Our target was a DUF3617 family protein from a Methylobacteriaceae bacterium, and we began with a helical minibinder of 75 residues.

Target sequence: MNSKLIAVAVIGAAAFTTSLPARADGSFEIVNTNEKATIIKMWTAAYGQPKDPWKEIEIKQPIRPRTTSRFDHSGNICNEDIKVRFDDGYEHTFENVNVCDGPPLFIN

Starting binder: SAADLSEEERLAKFDEQRDILLKNTPHGSIPLDKEMISDPKLIEAYIELLRIHYAAKGKSEAEFKAAEAKVRAMQ

The two are predicted to dock like this:
């Protein structure tokens, strides 16, 4: 599937997103820069609270190689740790992520 | 210009910056930690990586410049 033509009207599609999430503007992106591995699981925990349990975030679709996924955030706490797991078993933790309006998280 | 690049060309330029930031690991984050933001070459590679990513997503120049400013303010 070539996605080149499919993405052509993305910017103009703002009028097609009639039911945006009710959350303010809290969201963050995960950018899988890996050429082969897929992100299959993701968790969050409160930043600076090492005893707090990891809470799994549902990934509606695995984040395939070379793709970006957006995750909406609701709530008043914007500093969280994010952990991801790839399908080859590798895990990585981003510490102190701004899940409300931080820059994209690039992971390989 | 980024608008004239094919997807393949854009990806190659993206990977060039990614590789500068990843060193020699097959996995790794591209974090904005103190070591990275204190090295001018690494910061510029990160900013270029953002630019290419924003262009590929069709984001505005203003959106990219806002993200760039946040990164540069972290130094």
């Amino acid at each position: 599937m070539n996605s080149k033509l499919i993405a052509v009207a993305v910017i103009g599609a703002a009028a097609f997103t009639t039911s945006l999430p009710a959350r303010a503007d809290g969201s963050f992106e995960i950018v899988n820069t890996n050429e082969k591995a897929t992100i299959i699981k993701m968790w969050t925990a409160a930043y600076g609270q090492p005893k707090d349990p990891w809470k799994e975030i549902e990934i509606k679709q695995p984040i395939r190689p070379r793709t970006t996924s957006r995750f909406d955030h609701s709530g008043n706490i914007c500093n969280e740790d994010i952990k991801v797991r790839f399908d080859d078993g590798y895990e990585h933790t981003f510490e102190n992520v701004n899940v409300c309006d931080g820059p994209p998280l690039f992971i390989n | 210009s980024a608008a004239d690049l094919s997807e393949e060309e854009r990806l190659a330029k993206f990977d060039e910056q990614r590789d500068i930031l990843l060193k020699n690991t097959p996995h790794g984050s591209i974090p904005l930690d103190k070591e990275m933001i204190s090295d001018p070459k690494l910061i510029e590679a990160y900013i270029e990586l953002l630019r290419i990513h924003y262009a590929a997503k069709g984001k505005s120049e203003a959106e990219f410049k806002a993200a760039e400013a946040k990164v540069r303010a972290m130094q």

The binder's first helix lay against target T33, E35 and R66. The following loop ran beside the target's C-terminal end, the third helix covered target P104 and F106, and the fourth reached target D101. All structures and binding outcomes here were predicted, with no laboratory measurements behind them. Every substitution was made in the binder, starting from the best design up to that point, the current lead.

## Trial 1: Positions 26 and 30

We started in the loop, with P26→L and I30→M. The backbone of P26 hydrogen-bonded to target N108, while I30 paired its backbone with target F106 and packed against it.

Computed binding went up, and both substitutions entered the current lead. The backbone bonds survived, and M30 also reached target I107. Methionine's longer reach may have helped, though the two changes were not separated.

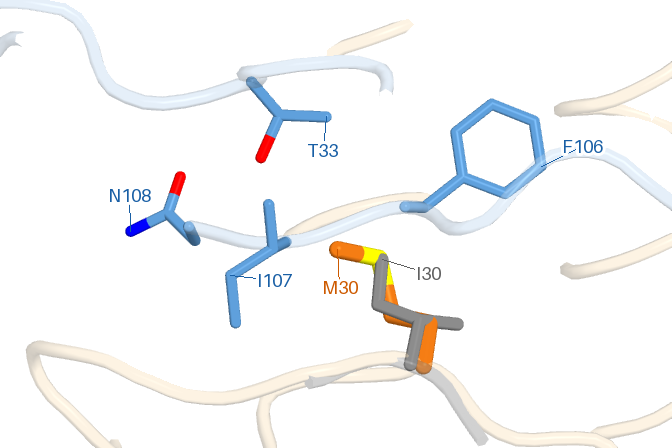
I30→M near target T33, F106, I107 and N108, with the old side chain gray, the new one orange and the target blue. Throughout, dashed lines are the polar contacts of just the one model drawn; the text counts only contacts that most of the models share.

## Trial 2: Positions 49 and 70

Next came L49→T and K70→P. L49 rested on target F106, and K70 formed a salt bridge with target D101.

Predicted affinity was far lower, and no reliable pose emerged. Threonine offers less nonpolar surface, while proline removes the charge and disrupts helices, so either could have been responsible.

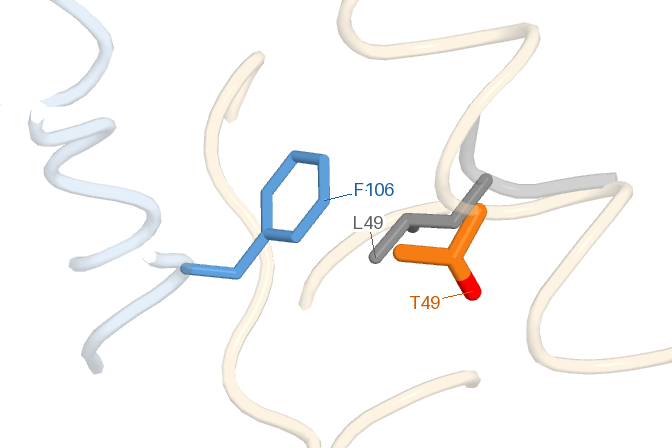
L49→T beside target F106, laid onto the lead's pose.

## Trial 3: Positions 14 and 27

This trial paired F14→Y with H27→N. F14 packed against target T33 and F106. H27 touched target F86, Y90 and N108, hydrogen-bonding to D88 and the N108 backbone.

The pair came out far behind in the prediction. With no trustworthy placement of the binder, the contacts could not tell us why.

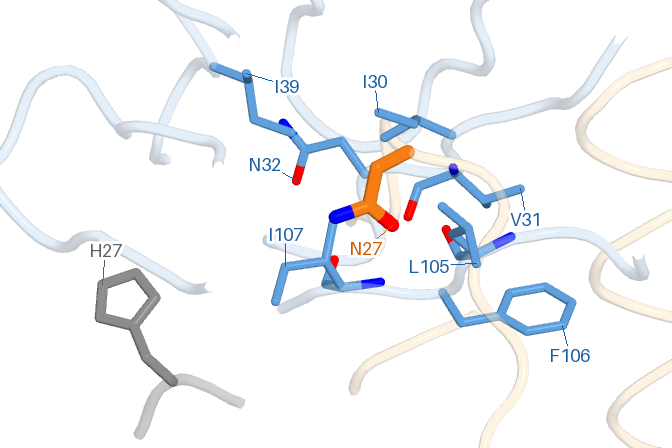
H27→N overlaid on the lead's pose, with target residues including V31, N32, F106 and I107.

## Trial 4: Position 14

What about F14→Y alone, adding just a hydroxyl to the ring that lay on target T33 and F106?

The modelled interface deteriorated. Y14 kept T33 but lost F106, and the binder shifted, breaking the bond between its H27 and target D88. This spot apparently suited a wholly nonpolar ring.

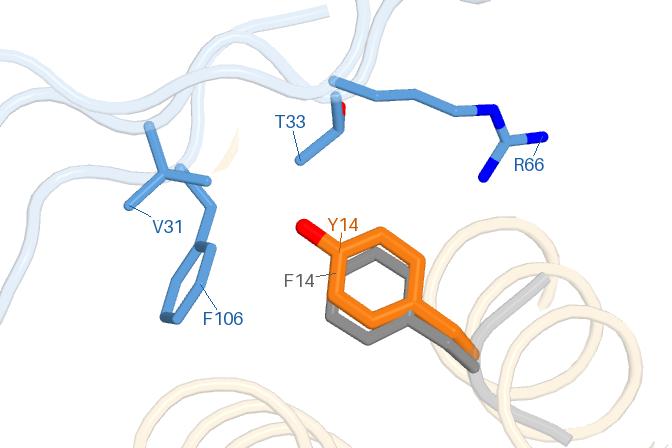
F14→Y among target V31, T33, R66 and F106.

## Trial 5: Position 50

In the third helix, L50→F replaced a leucine that contacted target P104 and F106.

Computed binding fell sharply, leaving the binder's position uncertain. Both residues are hydrophobic, so the likely issue was shape: a rigid ring may have been too bulky here.

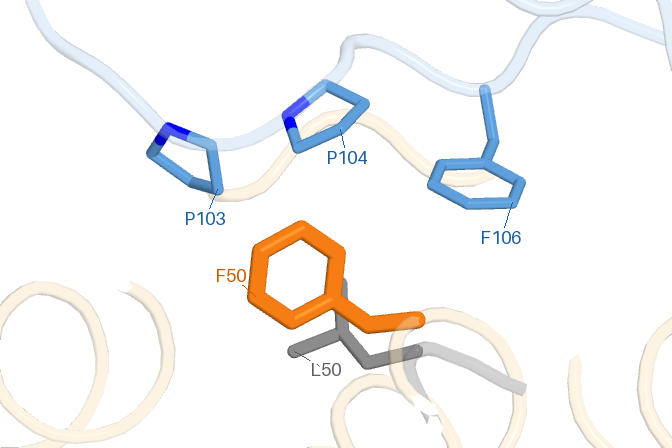
L50→F near target P103, P104 and F106.

## Trial 6: Position 46

Y46→K changed another residue that leaned on target F106.

It was predicted to be very harmful, and no dependable complex formed. Lysine probably both removed aromatic packing and brought a charge to a greasy patch.

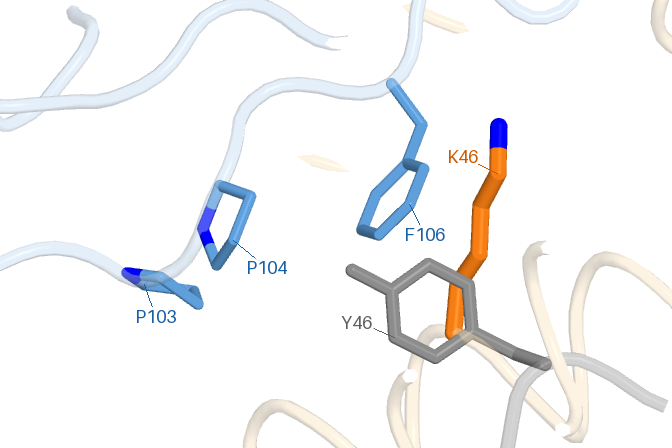
Y46→K with target P103, P104 and F106.

## Trial 7: Position 14

F14→N put a small amide in place of the ring touching target T33 and F106.

Predicted affinity was much lower, with no convincing pose. Together with the tyrosine result, this suggested that the position needed both bulk and nonpolar character.

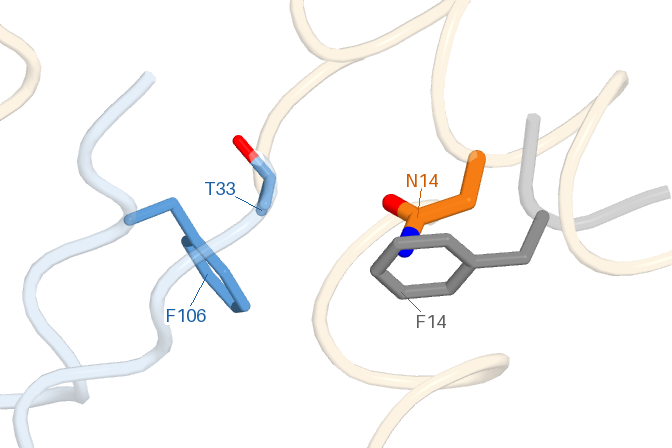
F14→N beside target T33 and F106.

## Trial 8: Positions 18 and 27

Here we had R18→T and H27→K. R18 packed on target T33, hydrogen-bonded to its backbone and formed a salt bridge with target E35. H27 still sat among target F86, D88, Y90 and N108.

The design came out far behind, and the prediction settled on no clear pose. Threonine lacks arginine's reach and charge, and lysine lacks histidine's ring, but we could not apportion the loss.

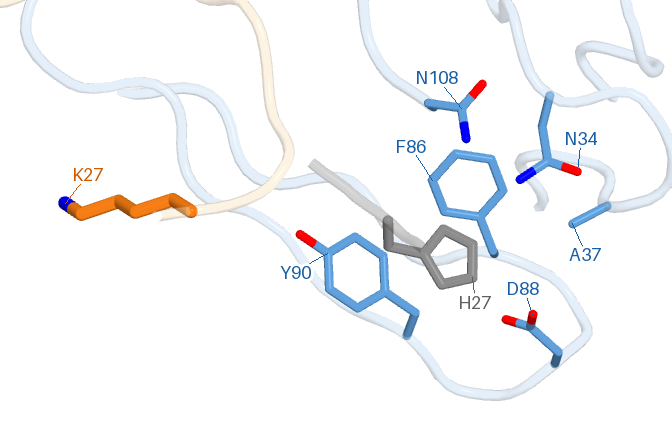
H27→K placed on the lead's pose, near target residues including F86, D88, Y90 and N108.

## Trial 9: Position 26

L26→N altered a loop residue whose backbone hydrogen-bonded to target N108.

The substitution was predicted to be harmless but no improvement, so leucine stayed. N26 made the same bond, presumably because a backbone contact asks little of the side chain.

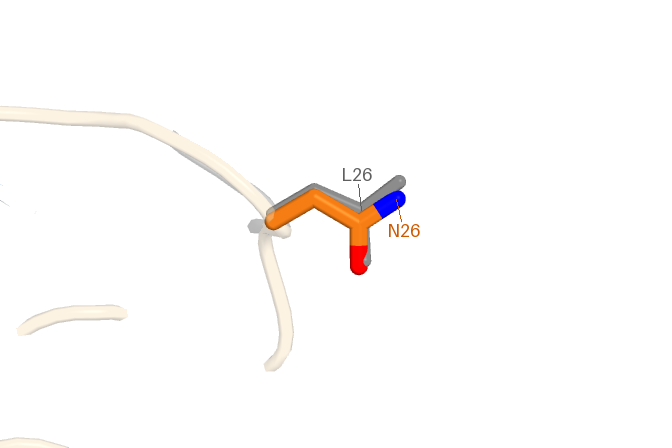
L26→N, with no target residue close enough to draw.

## Trial 10: Position 18

R18→Q removed the positive charge from the residue that held target T33 and E35, close to target R66.

Computed binding went down steeply. Q18 preserved both interactions with T33 but lost the E35 salt bridge, and binder L11 and L50 slipped off target R66 and F106, respectively. The bridge seemed to be worth more than any relief from repulsion by R66.

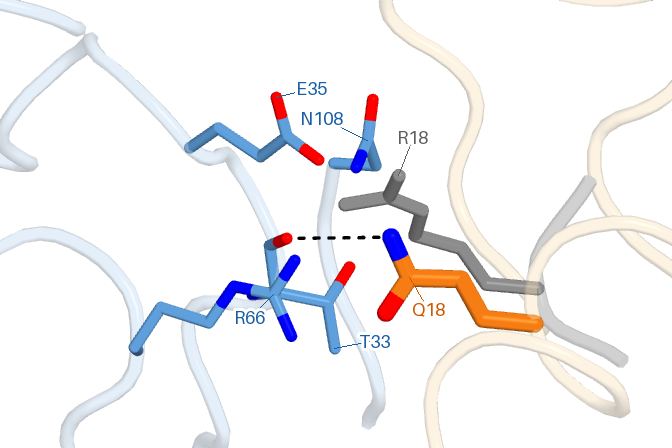
R18→Q amid target T33, E35, R66 and N108.

## Trial 11: Position 22

L22→D put an acid where leucine had packed against target N108.

The modelled interface improved, and this became the current lead. D22 hydrogen-bonded to N108, plausibly a better match for that polar residue. The binder also moved: R18 gained packing on target N108 and Y46 on target P103, while L26 lost its backbone bond and H27 no longer held the target steadily.

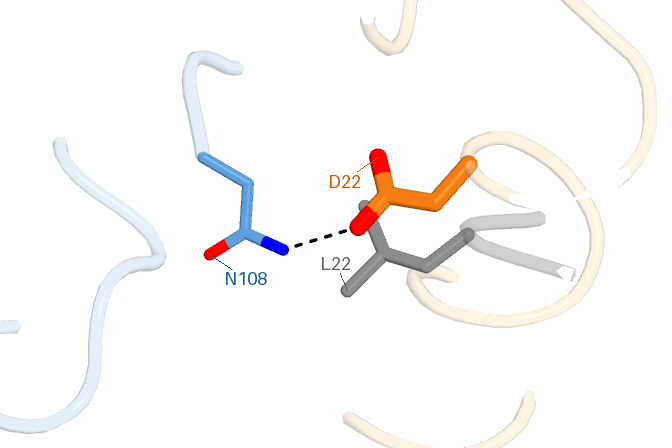
L22→D next to target N108.

## Trial 12: Position 50

L50→I changed the branching of a side chain that, in this pose, touched only target P104.

It came out ahead in the prediction and was carried forward. I50 reached both P104 and F106, and binder H53 gained packing on target V31 and P104. Isoleucine probably fitted this patch more closely without the bulk of phenylalanine.

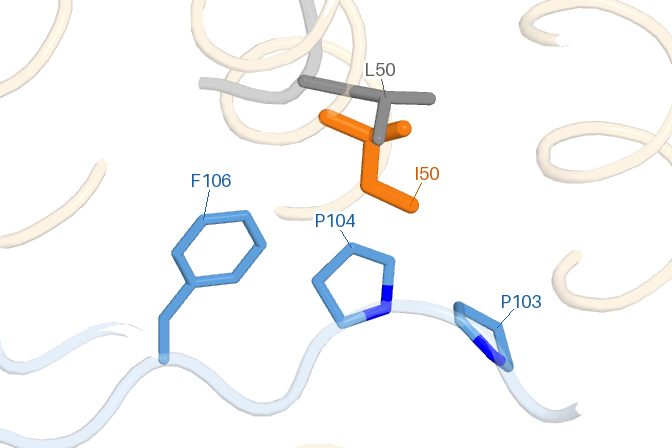
L50→I against target P103, P104 and F106.

## Trial 13: Positions 7 and 15

E7→A came with D15→L. E7 had no steady target contact, while D15 formed a salt bridge with target R66, near the like-charged target E35.

Predicted affinity was far lower. In a shifted pose, L15 touched target N108, and binder F14 left target T33 and F106. Losing the salt bridge was a plausible cause, although neither substitution was tried alone.

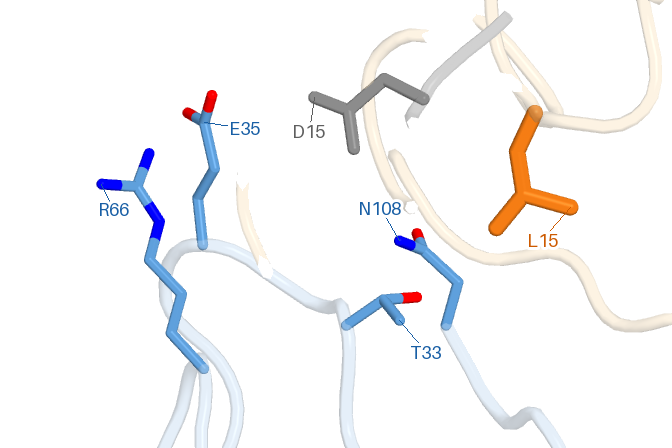
D15→L with target T33, E35, R66 and N108.

## Trial 14: Positions 7 and 49

Then came E7→Y, away from the target, and L49→V, at a contact with target F106.

Computed binding dropped heavily, and the binder could not be placed reliably. Valine may have been too short to reach F106, like threonine before it, but both had arrived with a second change.

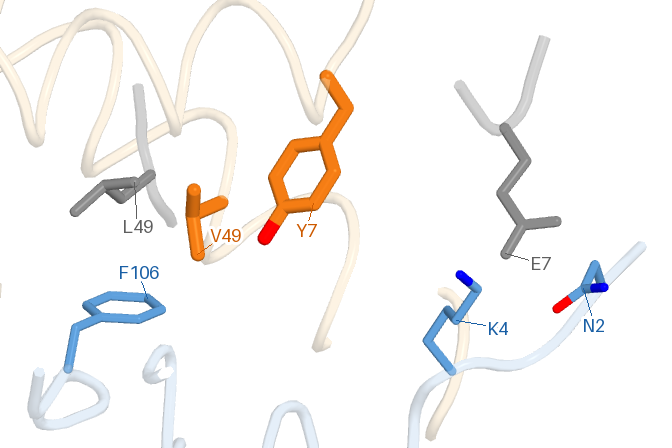
E7→Y and L49→V superimposed on the lead's pose, with target N2, K4 and F106.

## Trial 15: Position 65

K65→E reversed a charge in the fourth helix, at a residue with no lasting target contact.

It was predicted to be harmful. E65 made no steady contact either, yet the binder shifted and its R18 lost packing on target T33 and N108. The contacts did not explain this indirect effect.

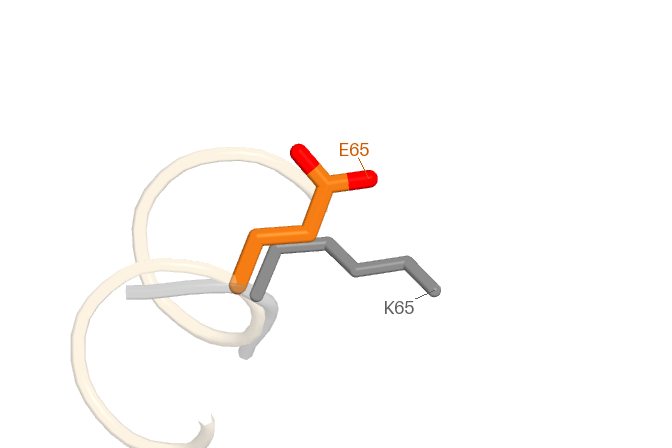
K65→E, with no target residue within drawing range.

## Trial 16: Positions 11 and 53

This trial combined L11→D and H53→F. L11 packed on target R66. H53 hydrogen-bonded to target E29 and nestled among target V31, T68, P104 and F106.

The modelled interface deteriorated badly. D11 gained a salt bridge with R66, but the pose moved, and F53 lost E29, P104 and F106. The new ion pair apparently could not compensate for the disturbance.

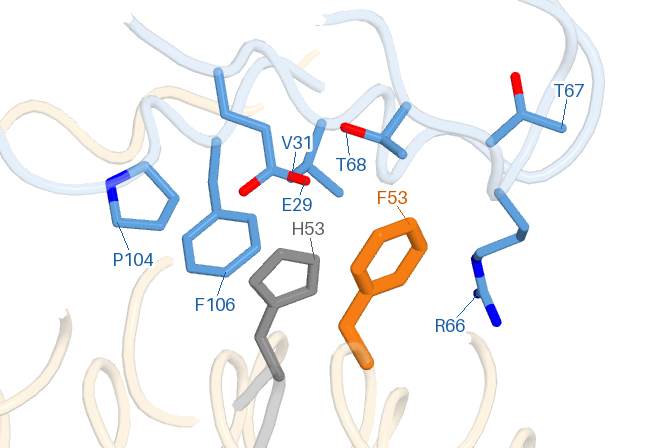
H53→F among target residues including E29, V31, R66, T68 and F106.

## Trial 17: Positions 31 and 43

P31→E was paired with I43→F. P31 rested on target L105, and I43 had no steady target contact.

The pair came out far behind in the prediction. E31 met target F94 and the E95 backbone, F43 stayed off the target, and binder Y54 lost target P104 as the pose changed. A looser loop or altered packing within the binder could have been the cause.

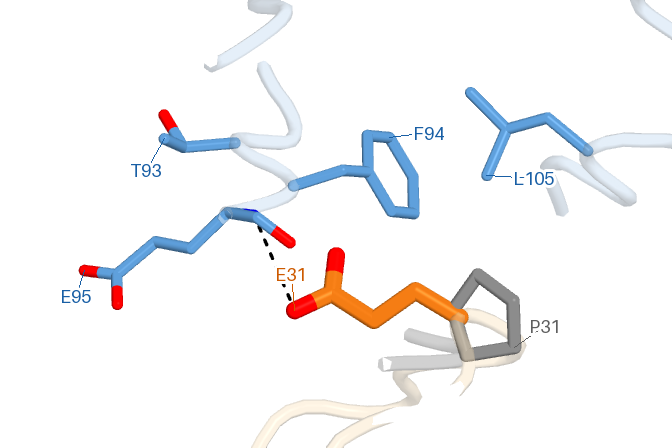
P31→E near target T93, F94, E95 and L105.

## Trial 18: Positions 27 and 53

Here H27→N accompanied H53→F. H27 now lacked a steady partner, while H53 bonded to target E29 at the edge of the nonpolar patch.

Predicted affinity was much lower. The N27 backbone bonded to target H92, and F53 retained the packing around target V31, T68, P104 and F106. Phenylalanine, however, could not hydrogen-bond to E29, a possible reason for the loss.

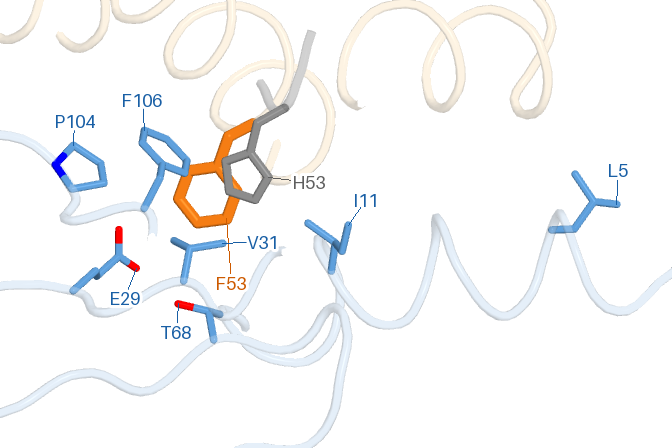
H53→F with target residues including E29, V31, T68, P104 and F106.

## Trial 19: Position 27

H27→N was also tried alone, replacing the histidine that had no firm hold on the target.

Computed binding was essentially unchanged, and the current lead stood. N27 only grazed target H92. This pointed to H53→F as the likely source of the previous trial's loss.

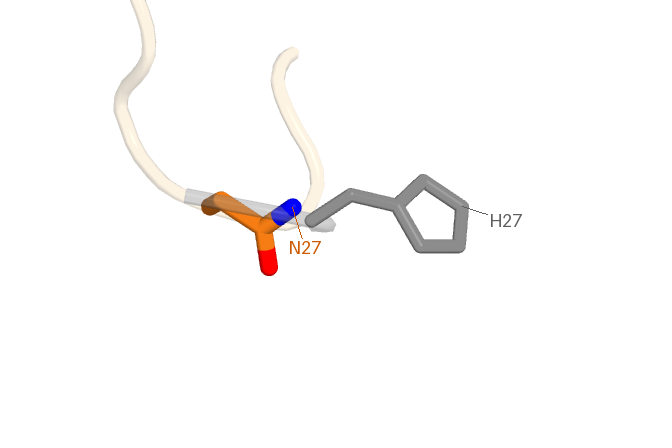
H27→N, with no target residue near enough to show.

## What this target wants

The best design came from trial 12 and carried L22→D, P26→L, I30→M and L50→I. Its predicted binding was far better than the start's, with a confidently modelled interface.

Final binder: SAADLSEEERLAKFDEQRDILDKNTLHGSMPLDKEMISDPKLIEAYIELIRIHYAAKGKSEAEFKAAEAKVRAMQ

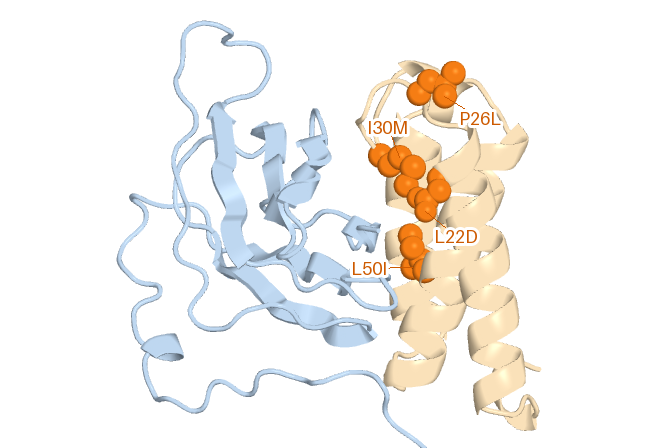
The final complex, with the target pale blue, the binder pale orange and the substituted side chains as orange spheres.

The predictions favored close nonpolar packing around target P103, P104 and F106. On the binder, that meant phenylalanine at 14, tyrosine at 46, isoleucine at 50 and probably leucine at 49.

Around that patch, they favored matched polar partners: binder R18 for target E35, D22 for target N108 and H53 for target E29. The salt bridges from binder D15 to target R66 and from binder K70 to target D101 looked worth keeping, though neither was tested alone. Loop positions 26 and 27 each tolerated asparagine, the latter once it had left the interface.

The predictions argued against added polarity at 14, lysine at 46, a bulky ring at 50, and losing the charge at 18 or the hydrogen bond at 53. Even a charge reversal away from the target, at 65, lowered computed binding.